# A minibinder against a fibronectin type III-like domain

The target was a fibronectin type III-like domain-containing protein from Actinomycetes, possibly just one domain of it. Its site spanned β-strands and adjoining loops, mixing aromatic and charged side chains. An 88-residue minibinder met this surface with two helices and the loop between them.

Target sequence: MPFGVRVRNTGERPGREVVQVYLAPSEPDAARPVRWLAGFAGVGAGPGESAEAVIEIPRRAFEIWEELTNSWSFVKDSYEIQAGRSISDRRITATVNV

Starting binder: SLPVSLKVDLRGNSLVLVIKLGDKSKELVVNLGDKDIDDNIIEDILAKIFEQFFGDDDDDDEESMEAFFDLRRLVYAQIRKLKRKRKQ

The two are predicted to dock like this:
């Protein structure tokens, strides 16, 4: 699943950084983590410029570990897509049903 | 695809992970304190692993993404095994 993230270089130098995309269930679920890394892509921009990163979120990003069966399962659900520079610096940017 | 391997050990209240990705090898020490190991801790560990292997490189190709998800499966498998041993 392709997902576009727009980033802006707020620095004074040309820069390249890795944009991270996290998934979170739209409704809290104690059986699953609250969020997890689902994709990443590099993007470069000049000072004060913006660029778009396109991140392919693979099917494996929607799988969770099921303890009862000791296996990975694809979970159809509503997810928030959260993008940013790190796990602590991210924003909700979309909701997707899979 | 890039070869991945993982060794995980529990020393006191710390997880010690030795991660090999291609020709790179790194050690990560995670202090758990008295916390129970849950999937949130596992995903936080995976975020730290990402930063050490992929965050500074401009390597954003499909091979790196596949290696990350292969590693994710190894981390879950080995940490879940240790969680069963720590349960006493």

Every structure and outcome here was predicted, and none comes from a binding measurement. In each round a script mutated the parent sequence, the best binder up to that point.

## The ends of the helices

Round 1 made Arg84Gly in helix 2, where the arginine had a salt bridge to target Glu67 and a hydrogen bond to target Asn70. The modelled interface held level, and the parent sequence stayed. Glycine made no lasting contact, so these polar links were probably dispensable.

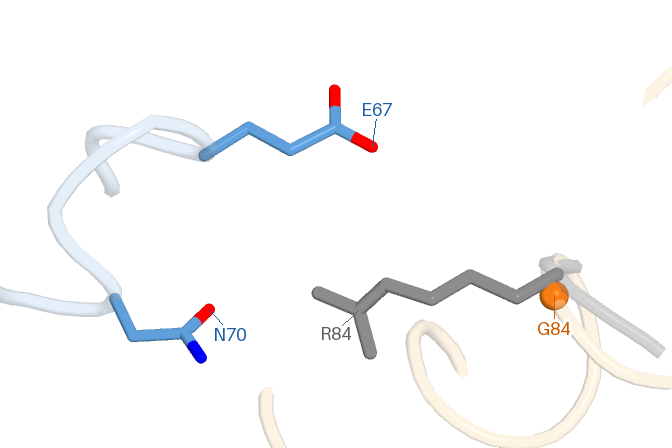
Arg84Gly beside target Glu67 and Asn70, with the old side chain gray, the new one orange and target residues blue. These views use one predicted model apiece and draw its polar contacts as dashes; some don't hold up in repeat predictions, and the text doesn't count them.

In round 2, Phe54Met replaced a helix 1 ring that rested on target Phe40. The modelled interface was essentially unchanged, and the mutation was dropped. Methionine only grazed target Val18, suggesting that the ring contact had contributed little.

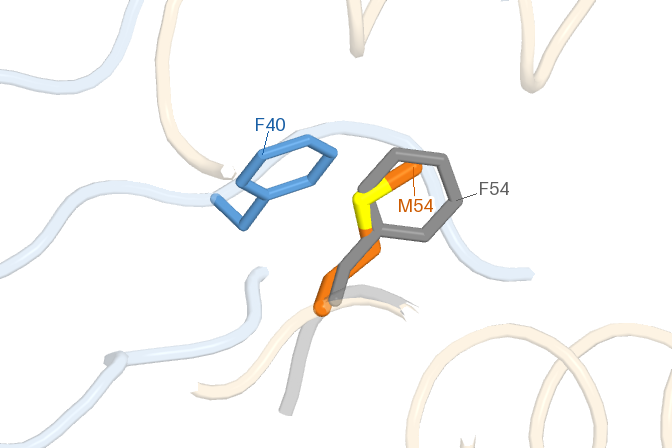
Phe54Met beside target Phe40.

Round 3 combined Asp58Asn, Arg73Gln and Arg80Ser. Asp58 had touched target Arg16, Arg73 target Glu63 and Trp72, and Arg80 target Trp65 and Glu67. With no real change in the modelled interface, the parent sequence remained. Both arginines' salt bridges disappeared, but Ser80 hydrogen-bonded to target Trp65 and Glu67, perhaps compensating.

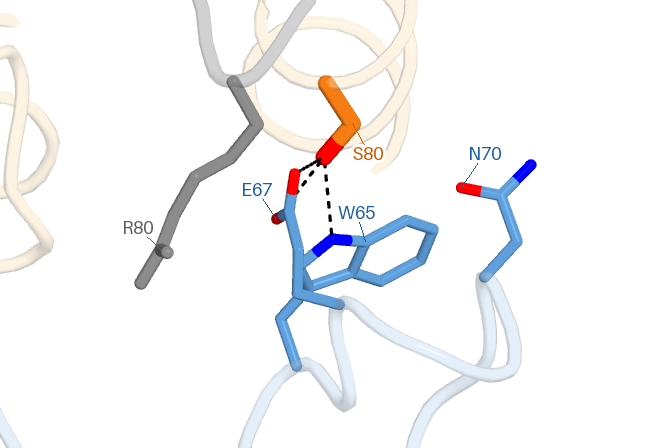
Arg80Ser with target Trp65, Glu67 and Asn70.

## Along helix 1

Round 4 brought Asp39Ser, at a residue lying against target Pro33. The modelled interface improved, and this became the parent sequence. Serine touched the same proline, so the contacts did not explain the gain; a neutral side chain may simply cost less to withdraw from water.

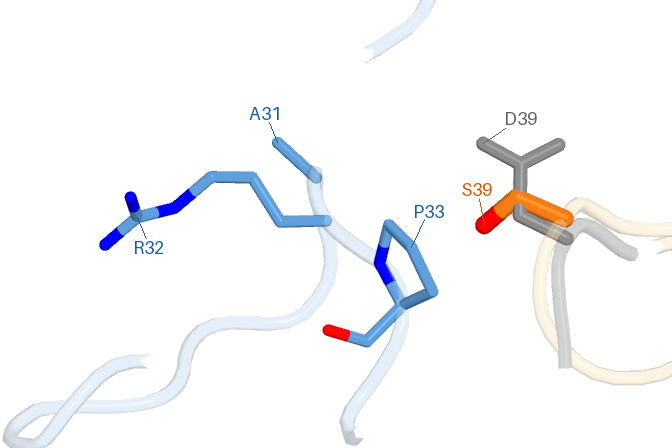
Asp39Ser with target Ala31, Arg32 and Pro33.

Round 5 paired Ser39Lys, beside that proline, with Phe50His, whose original ring covered target Val18, Gln20, Leu37 and Phe40. The modelled interface stayed much the same, and neither was kept. Lysine hydrogen-bonded to the target backbone at Ala31 and Trp65, while histidine bonded to target Gln20 and retained most of the packing. New hydrogen bonds often just replace bonds to water, which may have happened here.

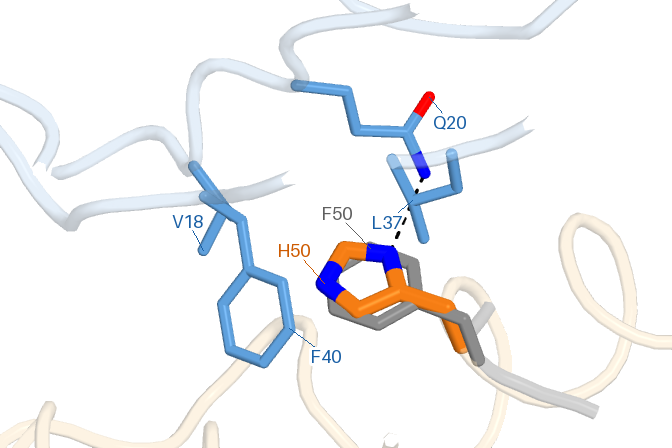
Phe50His among target Val18, Gln20, Leu37 and Phe40.

## The middle of helix 2

Tyr76Met, in round 6, removed a ring that lay against target Trp65 and Trp72. The modelled interface deteriorated, so tyrosine stayed. Methionine reached only Trp72, and several contacts elsewhere were lost; either effect could have mattered.

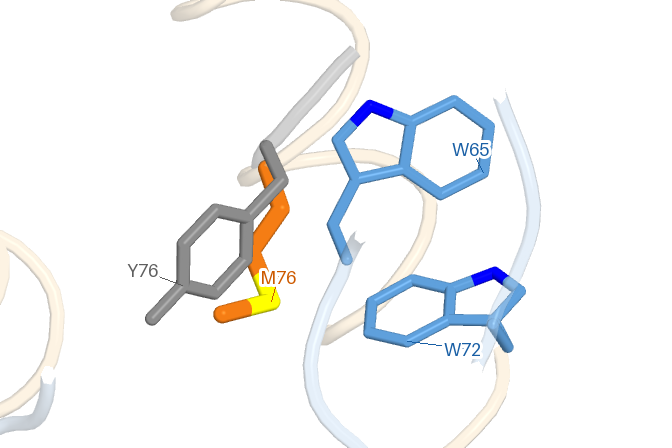
Tyr76Met with target Trp65 and Trp72.

Round 7 made Arg72Gln and Arg73Gly. Both arginines had leaned on target Trp72 and engaged target Glu63, the first by a hydrogen bond to its backbone, the second by a salt bridge. The modelled interface deteriorated sharply, and the pair was discarded. The binder shifted, with Gln72 moving to target Trp36 and Leu37 and Gly73 making no stable contact. The arginines may together have held the helix in register.

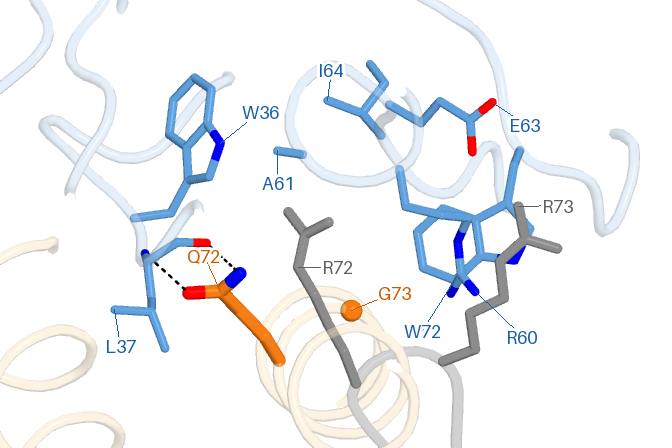
Arg72Gln and Arg73Gly with target residues including Trp36, Leu37, Glu63 and Trp72.

In round 8, Phe68Tyr altered a ring resting on target Leu37, and Arg72Phe replaced the arginine by target Glu63 and Trp72. A large deterioration of the modelled interface left the parent sequence in place. Tyr68 hydrogen-bonded to the backbone of target Leu37, Phe72 settled on target Trp36, and helix 1 contacts rearranged. Losing the arginine's anchorage was a plausible cause, though not isolated.

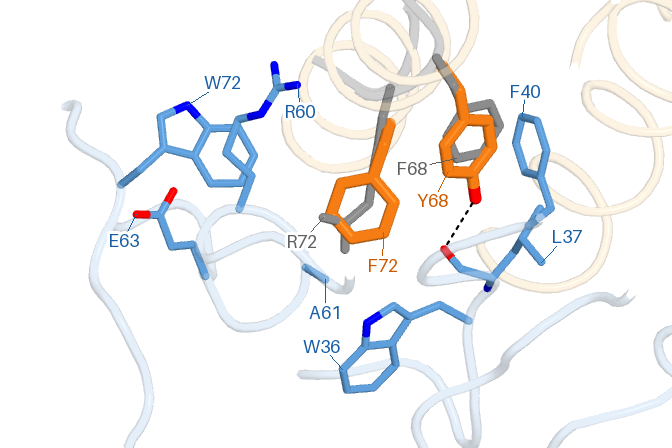
Phe68Tyr and Arg72Phe with target residues including Trp36, Leu37, Glu63 and Trp72.

Round 9 changed the ring on target Leu37 alone, through Phe68Gln. The modelled interface deteriorated severely, and phenylalanine was retained. Glutamine still touched the leucine, but a polar amide was probably a poor substitute for a ring on this hydrophobic patch.

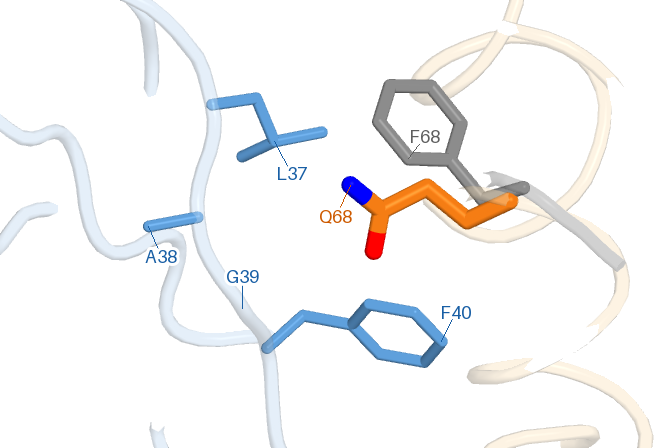
Phe68Gln over target Leu37, Ala38, Gly39 and Phe40.

## The connecting loop and the start of helix 2

Round 10 joined Asp56Ile with Met65Arg. The aspartate had brushed target Val18, while the methionine lay across target Gly39, Phe40 and Pro58. Little changed in the modelled interface, and both were dropped. Ile56 remained marginal and Arg65 kept only target Phe40, implying that methionine's broader contact was not essential.

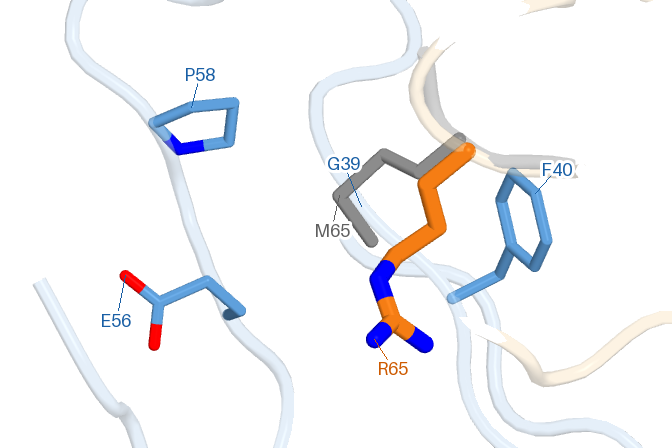
Met65Arg with target Gly39, Phe40, Glu56 and Pro58.

Phe54Ser, Asp61Thr and Arg72Gln came together in round 11. Phe54 had touched target Phe40, Asp61 had no regular partner, and Arg72 met target Glu63 and Trp72. The modelled interface deteriorated greatly, so none was carried forward. Ser54 lost contact, Thr61 skimmed target Val18, and the binder shifted with Gln72 on target Trp36 and Leu37. The resemblance to round 7 cast suspicion on Arg72Gln without proving it responsible.

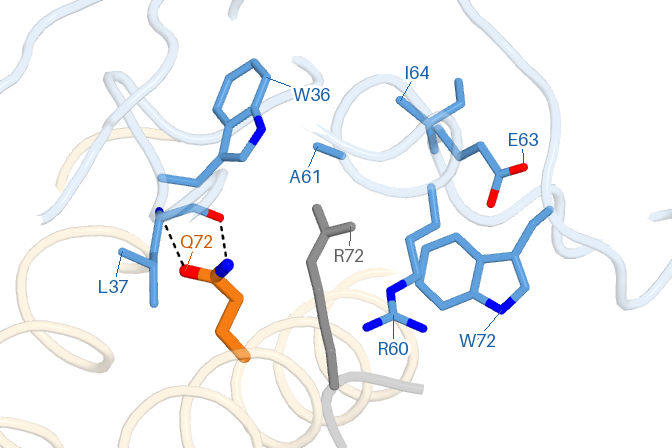
Arg72Gln with target residues including Trp36, Leu37, Glu63 and Trp72.

Round 12 introduced Ser64Ala and Met65Thr, where serine had touched target Phe40 and methionine target Gly39, Phe40 and Pro58. The modelled interface improved, and both entered the parent sequence. Ala64 kept target Phe40 and Thr65 only target Pro58, while binder Asp61 gained target Ala41 and binder Phe68 gained target Phe40. Smaller side chains may have let the helix seat more snugly, although their contributions could not be separated.

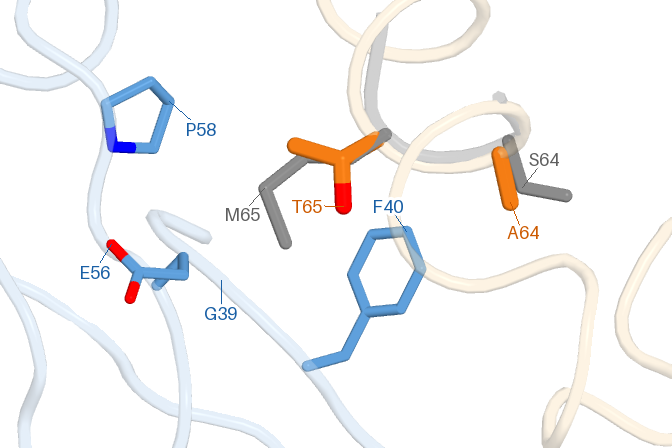
Ser64Ala and Met65Thr with target Gly39, Phe40, Glu56 and Pro58.

## Around the target's tryptophans and the flanking contacts

Round 13 tried Arg73Lys. The arginine had paired with target Glu63 and rested on target Trp72, close to the like charge of target Arg60. The modelled interface held steady, and arginine stayed. Lysine kept the tryptophan contact without the salt bridge, so that bridge appeared unnecessary.

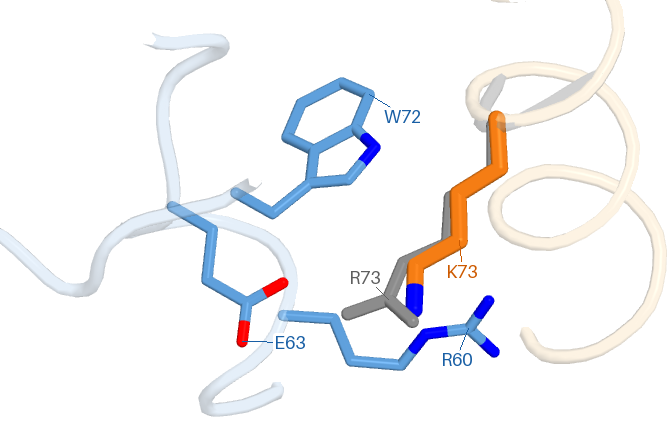
Arg73Lys with target Arg60, Glu63 and Trp72.

Round 14 combined Asp57Glu, Phe68Tyr and Tyr76Gln. Asp57 had formed a salt bridge with target Arg16, Phe68 covered target Leu37 and Phe40, and Tyr76 touched target Trp65 and Trp72. The modelled interface neither improved nor deteriorated appreciably, and the parent sequence stood. Tyr68 preserved the ring's packing, pointing to Arg72Phe as the likelier problem in round 8. Glu57 and Gln76 made only glancing contacts, which left unexplained why losing Tyr76 was tolerated here but not in round 6.

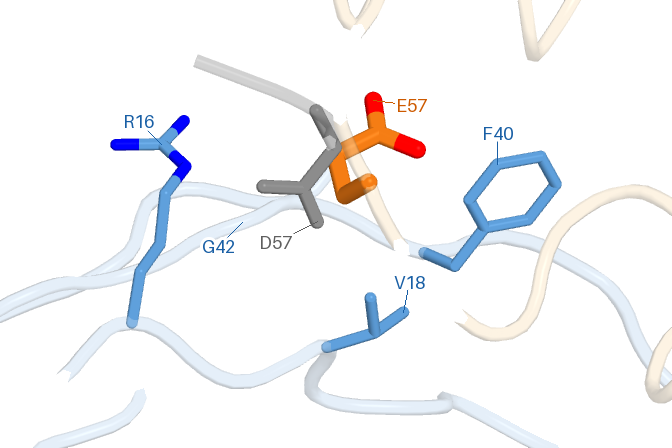
Asp57Glu near target Arg16, Val18, Phe40 and Gly42, with the old binder laid onto the new pose.

In round 15, Arg73Gln alone replaced the arginine by target Glu63 and Trp72. The modelled interface deteriorated, and the mutation was rejected. Like lysine, glutamine kept the tryptophan and lost the salt bridge, but binder Asp61 and Thr65 also lost packing. Positive charge may have helped even without a direct bridge, with its loss masked in round 3 by the different surrounding sequence.

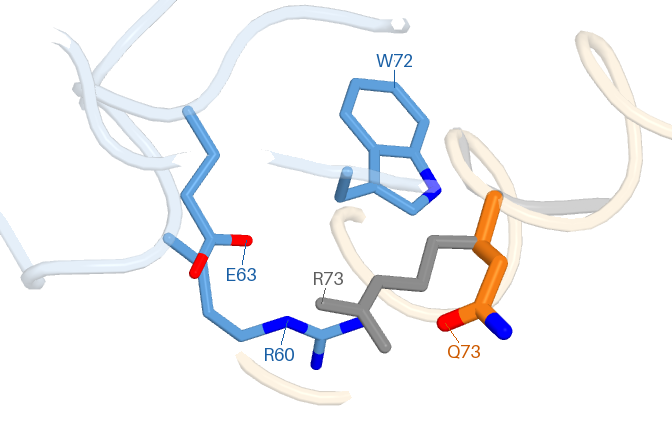
Arg73Gln with target Arg60, Glu63 and Trp72.

Round 16 made Ala47Asn, Asp58Asn and Arg80Ser. Ala47 had scarcely reached target Tyr22 and Ile87, Asp58 had a salt bridge to target Arg16, and Arg80 lay on target Trp65. The modelled interface improved, giving a new parent sequence. Asn47 hydrogen-bonded to target Tyr22, Ser80 kept the tryptophan and bonded to target Glu67, and Asn58 gave up the bridge. The new hydrogen bonds may have helped, but no mutation could be credited individually.

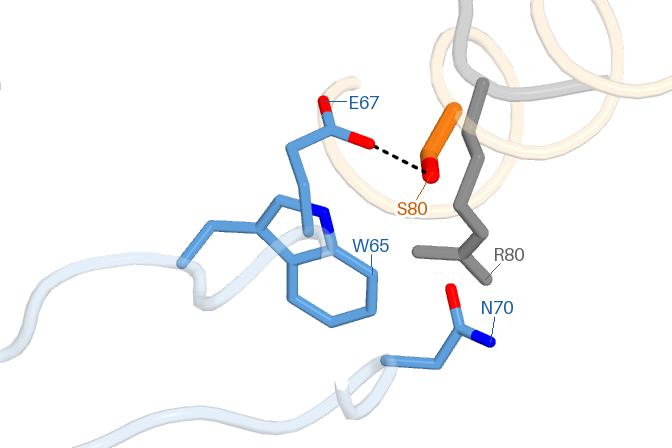
Arg80Ser beside target Trp65, Glu67 and Asn70.

Round 17 paired Ser39Phe and Arg72Val, at residues touching target Pro33 and Trp72 respectively. The modelled interface deteriorated, and neither was retained. Phe39 spread over target Ala31, Arg32 and Pro33, while binder Asn40 lost that proline; Val72 still reached the tryptophan. Crowding at the loop or loss of the arginine could have been responsible.

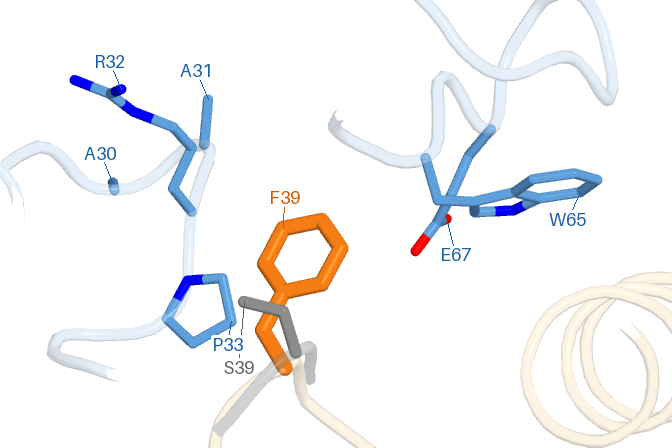
Ser39Phe with target residues including Ala31, Arg32 and Pro33.

Round 18 repeated Arg73Lys, with the arginine now contacting target Arg60 as well as Glu63 and Trp72. The modelled interface was about the same, so the parent sequence was kept. Lysine touched only the tryptophan, again suggesting that charge mattered more than a particular salt bridge.

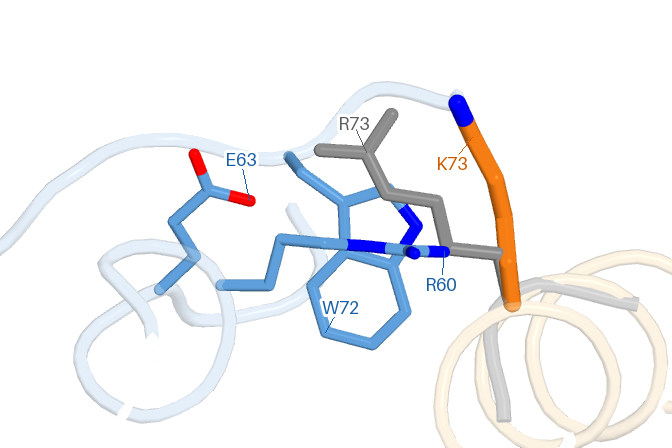
Arg73Lys beside target Arg60, Glu63 and Trp72.

## The whole interface

The best design came from round 16 and carried Asp39Ser, Ala47Asn, Asp58Asn, Ser64Ala, Met65Thr and Arg80Ser. Its modelled interface had improved greatly over the start and was predicted with confidence.

Final binder: SLPVSLKVDLRGNSLVLVIKLGDKSKELVVNLGDKDIDSNIIEDILNKIFEQFFGDDNDDDEEATEAFFDLRRLVYAQISKLKRKRKQ

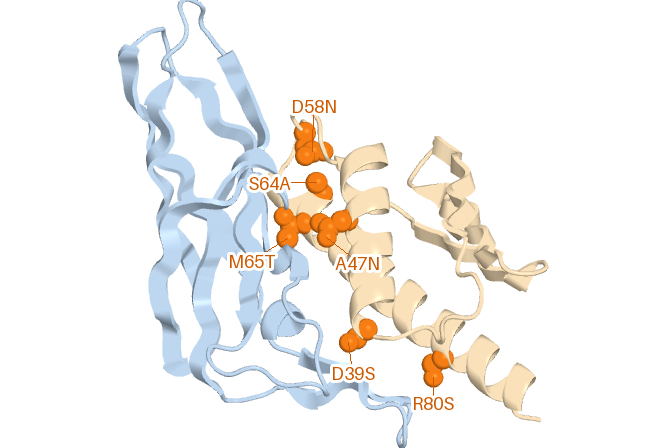
The final complex, with the target pale blue, the binder pale orange and side chains that differ from the start as orange spheres.

The predictions favored an aromatic center, with binder Phe50 and Phe68 on target Leu37 and Phe40, and the untested Phe69 alongside. Position 68 gave the clearest evidence: tyrosine was tolerated in one combination, whereas glutamine alone was very costly. Beside target Trp72, they favored arginine at binder position 72, arginine or lysine at 73, and tyrosine over methionine at 76.

Around that center, the predictions favored compact, neutral binder residues: Ser39 on target Pro33 and, tested only in groups, Asn47 by target Tyr22, Ala64 and Thr65 by target Phe40 and Pro58, and Ser80 by target Glu67. Binder Phe54 and Arg84 appeared replaceable. The changes to avoid were trading the ring at 68 for a polar amide, neutralizing 73 on its own, and replacing Arg72, which was never tested alone but accompanied a deterioration every time.